Biochemist: Which surface does this minibinder cover? Its target is a bacterial HicA family toxin from a type II toxin-antitoxin system.

The target sequence: MPLKPLPYREVKRRLEAAGFGEVSQKGSHVKFAKSTDEGTRTAIVPRHREITIGTLGSILRQAGISIEEFEVL

The starting binder, 90 residues long: DKEEESEELFQTIVRLDNVLAIKPSKAAARLTRALILFHRDMDPDNPDKKAVRATIRLVKRFMKKNKGLSKAAIDTANKIIGMLNKMLAQ

Folding the sequences together gives this model.
């Protein structure tokens, strides 16, 4: 399925399913982190009711998650 | 008003990330990660001007070292520099 705008809670759920955990929040932006063999991966997610496709694309690049992987989470 | 300017900066950083991802590089990924973390840690009501100046230097250095940037990437990076300079003037 193509990437669609998603609410924060769904983006959080899928990142958590991929092994990320919420580590801190500043203002409306939440930092998620996952320990990997290559080091810590982080992704910054705005806590908005709707996260746009462009922002989601950036989040996935930060997290190192392909669109294909994200769509099955 | 400052919250709106901060959100505009975030969206401009996201735009730069998306534009640079068309032709990915390690240098581009490092720049956009640094910009995203800078913005996340910034207090829009009282930005750390030392960090703002350091961030401007990072963007300018990236542009100088990467000669094949698209017009969209150049325009977006310059917009970010302009927004950061405005923060220094406040």
């Amino acid at each position: 399925m193509p990437l669609k705008p998603l609410p924060y809670r769904e983006v959080k759920r899928r990142l958590e399913a991929a092994g990320f955990g919420e580590v801190s929040q500043k203002g409306s932006h939440v930092k998620f982190a996952k320990s990997t063999d290559e080091g810590t991966r982080t992704a910054i997610v705005p806590r908005h009711r709707e996260i746009t496709i462009g922002t989601l694309g950036s989040i996935l690049r930060q997290a190192g998650i392909s669109i294909e992987e994200f769509e099955v989470l | 008003d400052k919250e709106e300017e901060s959100e505009e900066l975030f969206q401009t950083i996201v735009r730069l990330d998306n534009v640079l991802a068309i032709k990915p590089s390690k240098a581009a990924a490092r720049l956009t990660r640094a910009l995203i973390l800078f913005h996340r840690d910034m207090d829009p009501d009282n930005p750390d001007k030392k960090a703002v100046r350091a961030t401007i230097r990072l963007v300018k250095r990236f542009m100088k070292k990467n000669k094949g940037l698209s017009k969209a990437a150049i325009d977006t990076a310059n917009k970010i520099i302009g927004m950061l300079n405005k923060m220094l003037a406040q």

Structural biologist: It covers strands bearing target K26, H29, K31 and I44, and a helical stretch bearing T55, S58, R61 and Q62. All the structures and binding outcomes here come from computation rather than measurement.

Biochemist: What does Q to N at position 11 of the binder do?

Structural biologist: The candidate ranks worse than the starting design. Binder Q11, in helix 1, only grazes target T55, and with the shorter amide the binder cannot be placed reliably. So faint a contact hardly explains the loss.

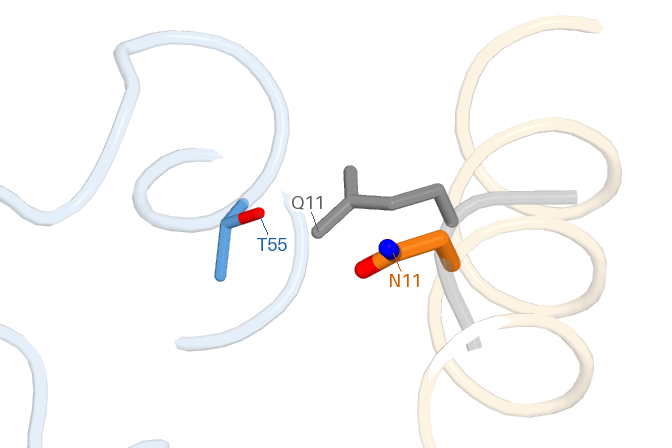
Q to N at position 11 beside target T55, with the old side chain gray, the new one orange and the target blue. Each close-up shows one of several predicted models, with close polar atoms joined by dashes; the text follows the consensus of the predictions, so the two can differ.

Biochemist: And A to V at position 21?

Structural biologist: Predicted binding is reduced. Binder A21, in helix 1, rests against target R61, while the variant has no dependable docking. Branched valine may crowd that spot or suit the helix less well.

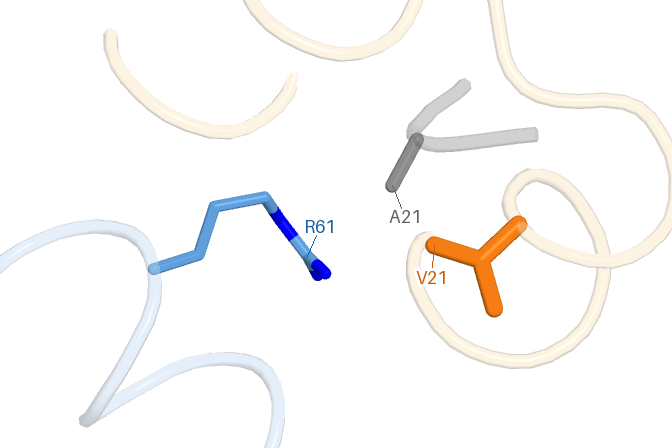
A to V at position 21, beside target R61.

Biochemist: What about F to Y at position 10 with I to E at position 36?

Structural biologist: The pair underperforms in silico. Binder F10 lies against target H29 and P46, and binder I36, in helix 2, against target I44 and Q62. The new contacts are uncertain. A carboxylate beside nonpolar I44 could be costly, but neither substitution is isolated.

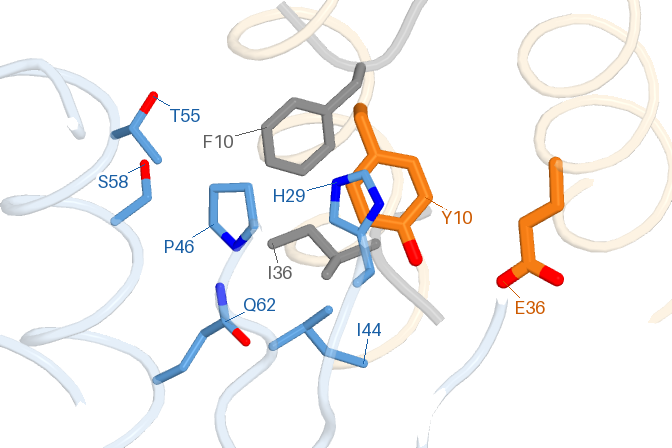
F to Y at position 10 and I to E at position 36, with target H29, I44, P46 and Q62.

Biochemist: E to A at position 7, with L to M at position 37?

Structural biologist: This candidate is predicted to bind more weakly. Originally binder E7 skims target H29 and H48, and binder L37 leans on target I44. The variant's placement is unclear, and either change could be responsible.

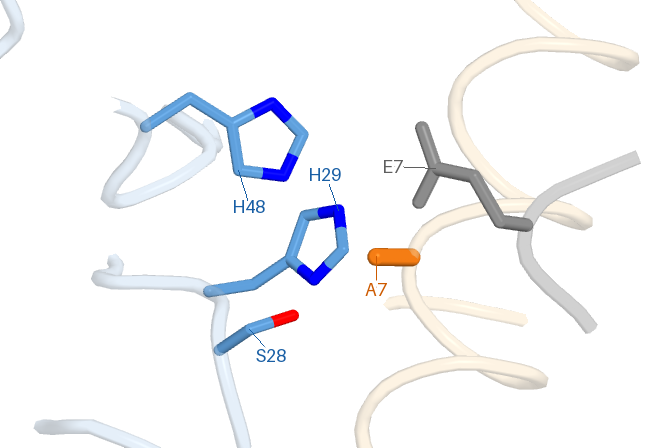
E to A at position 7, near target S28, H29 and H48.

Biochemist: How about E to Y at position 7 and M to Q at position 42?

Structural biologist: It ranks worse. Binder E7 and the loop residue M42 make only glancing contacts, the latter with target K26. Without a trustworthy arrangement for the variant, the cause stays open.

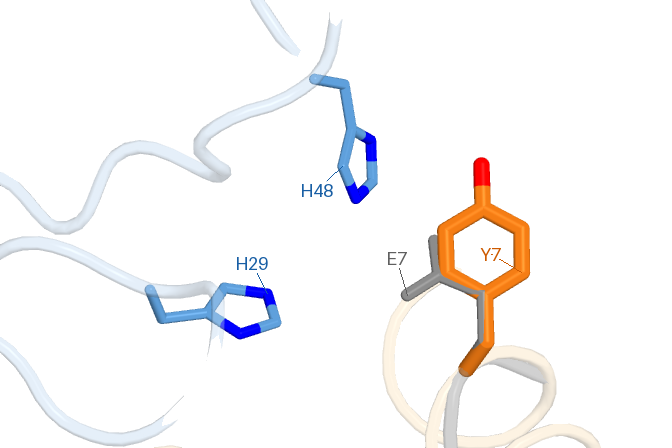
E to Y at position 7, laid onto the earlier design's pose, near target H29 and H48.

Biochemist: F to H at position 10, plus D to W at position 43?

Structural biologist: Predicted binding is reduced, so the starting design remains the best design so far. Binder D43, in a loop, only brushes target K26, while binder F10 sits firmly against the target. The more polar histidine may pack less well, though the variant's position is uncertain and tryptophan could contribute.

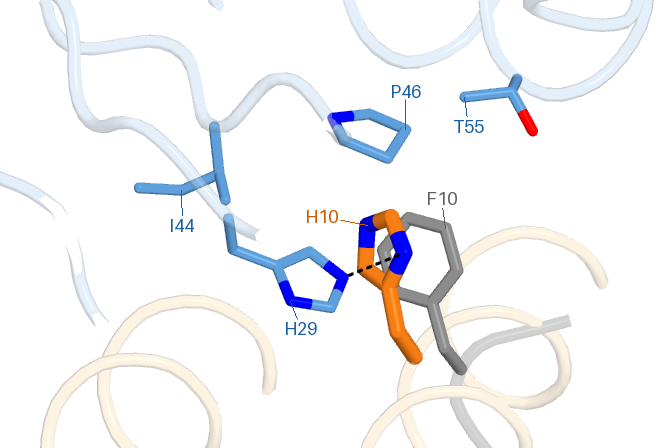
F to H at position 10, among target H29, I44, P46 and T55.

Biochemist: What happens with H to F at position 39 and R to I at position 40?

Structural biologist: The candidate ranks far better and becomes the best design so far. In helix 2, binder H39 scarcely reaches target H29, whereas F39 packs against it and makes a backbone hydrogen bond to target K26. Binder I40 gives up arginine's hydrogen bond to target S24, keeps the packing against K31 and I44, and adds H29.

Elsewhere, binder F10 gains target I44, binder L37 gains target T42, and binder R33 hydrogen bonds to the backbone of target T40. Nonpolar packing and less positive charge near the lysines plausibly help, but the credit belongs to the pair.

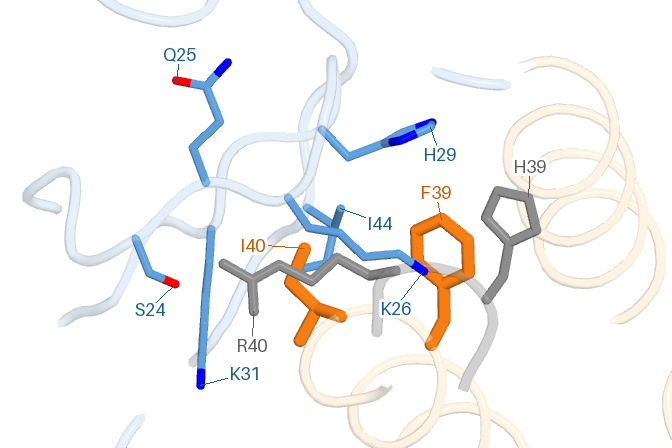
H to F at position 39 and R to I at position 40, with target S24, K26, H29, K31 and I44.

Biochemist: And E to M at position 3 with F to R at position 10?

Structural biologist: Predicted binding is greatly reduced. In the best design so far, binder E3 hydrogen bonds to target S28, and binder F10 nestles among target H29, I44, P46 and T55. The variant has no convincing placement. Burying a charge where the ring sits is a likely cost, as is losing the glutamate's hydrogen bonds.

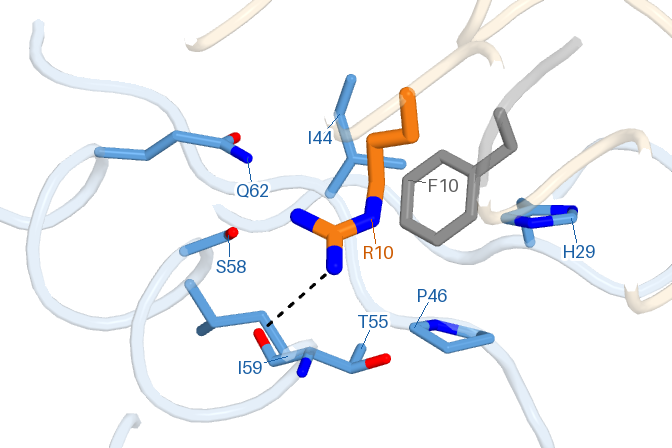
F to R at position 10, among target H29, I44, P46 and T55.

Biochemist: D to S at position 17, with R to L at position 33?

Structural biologist: That ranks far worse. Binder D17 forms a salt bridge with target R61 and a hydrogen bond to S58, while binder R33 bonds to the target's backbone. Serine lacks the charge and leucine the side-chain donors, which may be why no reliable complex emerges.

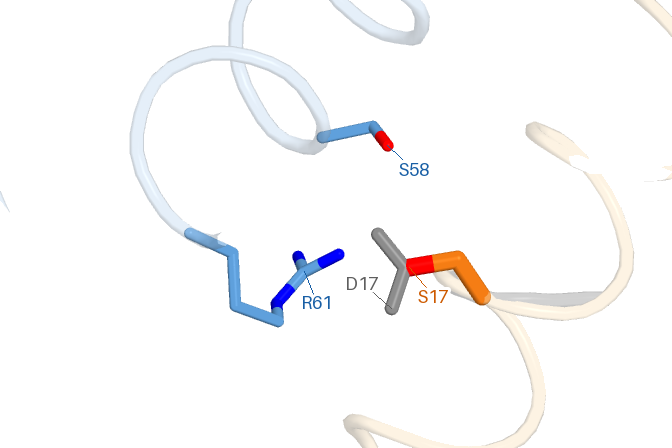
D to S at position 17, laid onto the earlier design's pose, beside target S58 and R61.

Biochemist: What about M to V at position 42 and P to D at position 44?

Structural biologist: Predicted binding is improved, and both loop substitutions carry forward. Binder V42 makes a backbone hydrogen bond to target K26, which methionine only skims. Binder D44 replaces proline's packing against that lysine with a salt bridge. Closer polar pairing with K26 may be the benefit, although binder D41 loses its salt bridge to target K31.

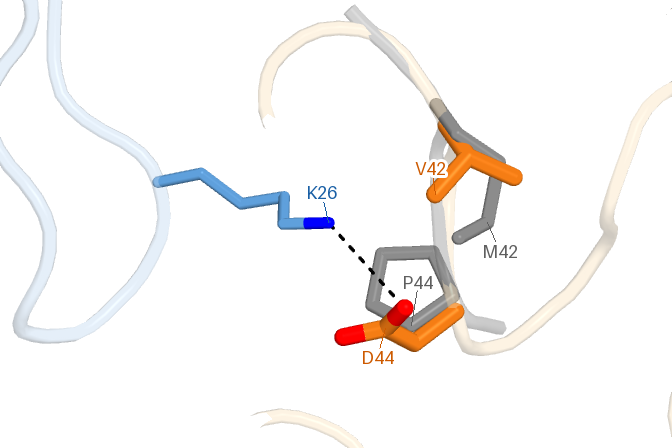
M to V at position 42 and P to D at position 44, beside target K26.

Biochemist: And I to F at position 36?

Structural biologist: It outperforms the best design so far in silico and takes its place. Binder F36 meets the same target residues as isoleucine, I44 and Q62. The gain belongs to this substitution alone, perhaps because the broader ring covers that surface more fully.

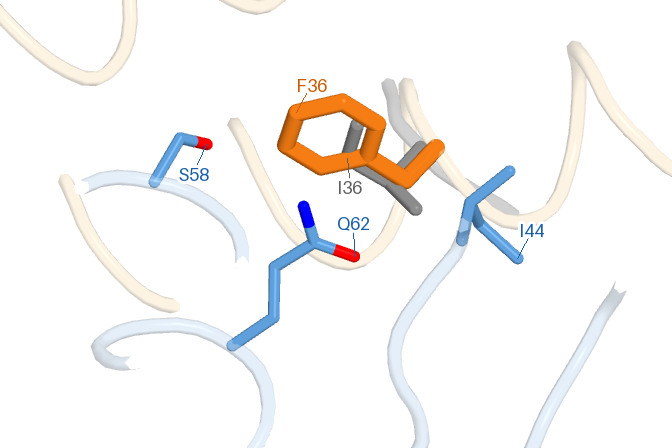
I to F at position 36, with target I44, S58 and Q62.

Biochemist: F to W at position 39, with D to P at position 44?

Structural biologist: Predicted binding is essentially unchanged, so neither is kept. Binder W39 retains phenylalanine's contacts, and both it and binder I40 gain packing against target K26. The loop's salt bridge disappears, however, and binder F10 and Q11 lose their contacts with target T55. Gains and losses may cancel.

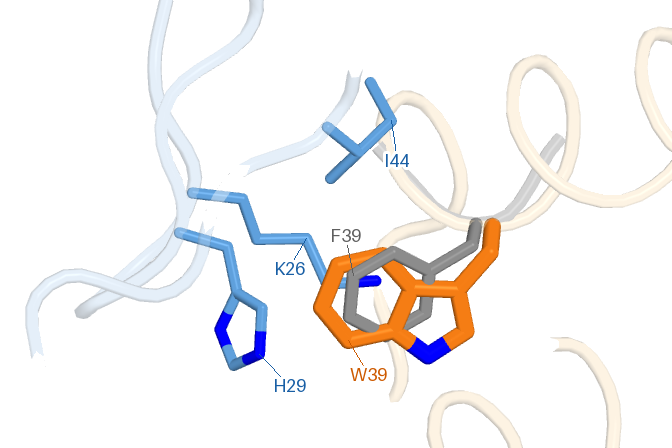
F to W at position 39, with target K26, H29 and I44.

Biochemist: How do S to A at position 6 and R to Q at position 33 fare?

Structural biologist: They rank about the same and are not adopted. Binder S6 hardly meets target K26, but binder R33 hydrogen bonds to target T40 and T42. Neither replacement holds a lasting contact, so those bonds appear dispensable. That points toward D17 in the earlier loss involving positions 17 and 33, though leucine may behave differently from glutamine.

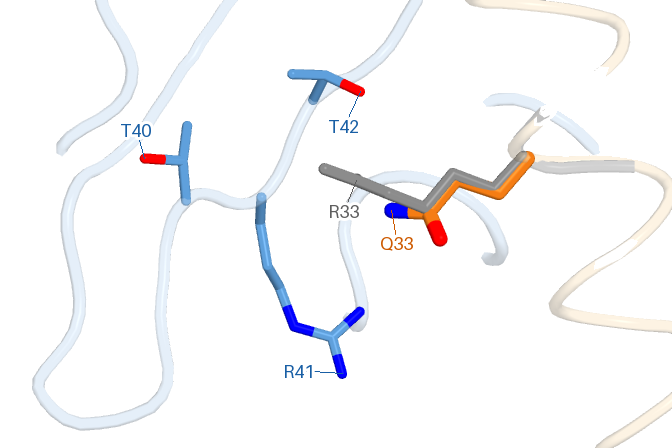
R to Q at position 33, near target T40, R41 and T42.

Biochemist: E to D at position 3, with E to Q at position 7?

Structural biologist: The candidate performs similarly in silico and is set aside. Binder D3 loses a faint contact with target S28, and binder Q7 merely grazes target H29 and H48, where glutamate forms hydrogen bonds. Binder Q11 also loses its bond to target T55. These polar contacts seem to add little, perhaps because water serves as well.

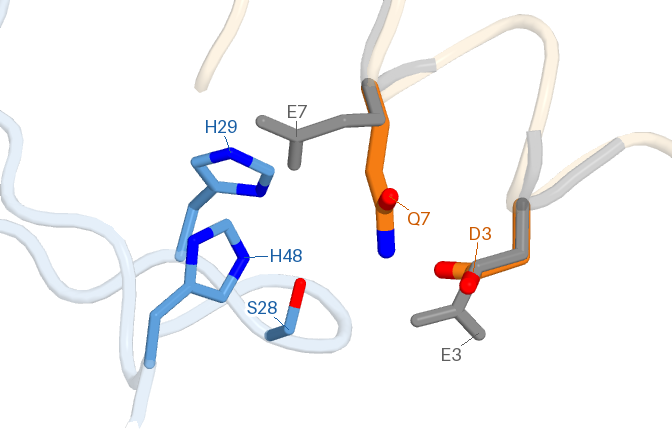
E to D at position 3 and E to Q at position 7, near target S28, H29 and H48.

Biochemist: And F to Y at position 10 with V to S at position 42?

Structural biologist: Predicted binding holds level, and the best design so far stays. Binder Y10 keeps the ring's packing and adds a hydrogen bond to the backbone of target I44. Binder S42 hydrogen bonds to target K26 in place of valine's backbone bond. Binder F39 gains packing against that lysine, and binder D41 regains its bridge to target K31, all without net benefit. Tyrosine's acceptance here suggests that binder E36 is the trouble in the earlier pair, although the background differs.

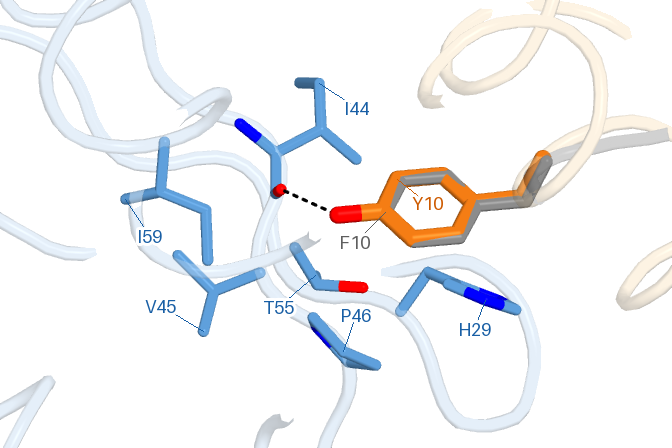
F to Y at position 10, among target H29, I44, P46 and T55.

Biochemist: V to L at position 14, plus F to R at position 39?

Structural biologist: This one is predicted to bind more weakly. Binder R39 keeps the backbone bond to target K26 but loses the packing against H29 and I44, and brings a positive charge close to that lysine. Binder L14 meets target T55 where valine meets S58, and binder F10 and Q11 lose their hold on T55. Repulsion, lost packing and crowding could all contribute.

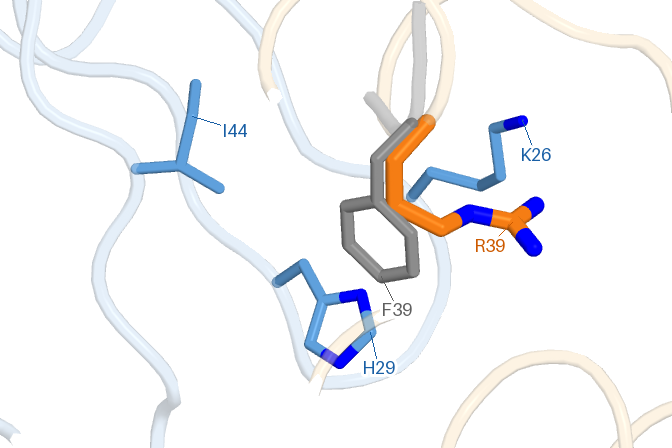
F to R at position 39, with target K26, H29 and I44.

Biochemist: What about S to G at position 6 and D to N at position 41?

Structural biologist: The ranking hardly moves, and neither carries forward. Binder S6 and D41 only brush target K26 and K31, respectively, and their replacements make no persistent contact, so there seems little to lose.

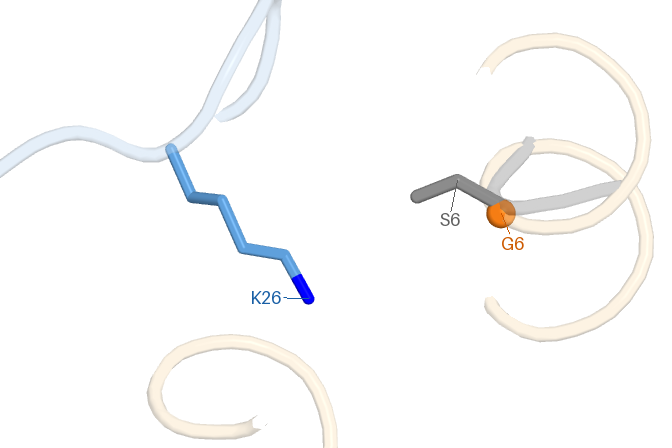
S to G at position 6, near target K26.

Biochemist: And P to G at position 24 with N to E at position 85?

Structural biologist: Predicted binding is about the same, so these are not kept. Binder position 24 lies in a loop and position 85 in helix 4, and neither consistently touches the target before or after.

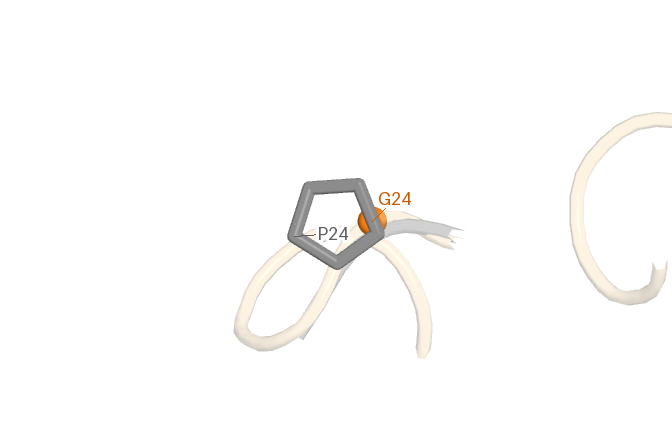
P to G at position 24, with no target residue close enough to be drawn.

Biochemist: Which design is best overall?

Structural biologist: The one combining H to F at position 39, R to I at position 40, M to V at position 42, P to D at position 44 and I to F at position 36. It ranks far better than the start, with a confidently predicted interface.

Its sequence: DKEEESEELFQTIVRLDNVLAIKPSKAAARLTRALFLFFIDVDDDNPDKKAVRATIRLVKRFMKKNKGLSKAAIDTANKIIGMLNKMLAQ

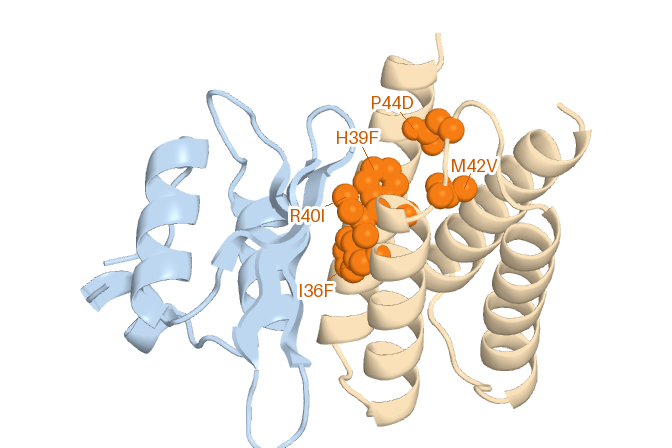
The whole final complex, with the target pale blue, the binder pale orange and side chains that differ from the start as orange spheres.

Biochemist: So what does this target want from a binder?

Structural biologist: The predictions favor nonpolar cover over target H29 and I44: phenylalanine at binder position 36, isoleucine at 40, and aromatic rings at 10 and 39, where tyrosine and tryptophan, respectively, are tolerated in paired substitutions. Around target R61, they favor keeping binder D17 for its salt bridge and a small A21, with binder N18 supplying hydrogen bonds. Target K26 is met by a hydrogen bond from binder position 42 and an acid at 44, though that acid may be replaceable.

They disfavor arginine at binder positions 10, 39 and 40, histidine at 10 and glutamate at 36, all inferred from paired changes, along with valine at 21. The hydrogen bonds from binder positions 7, 11 and 33 appear less important once the central packing is in place.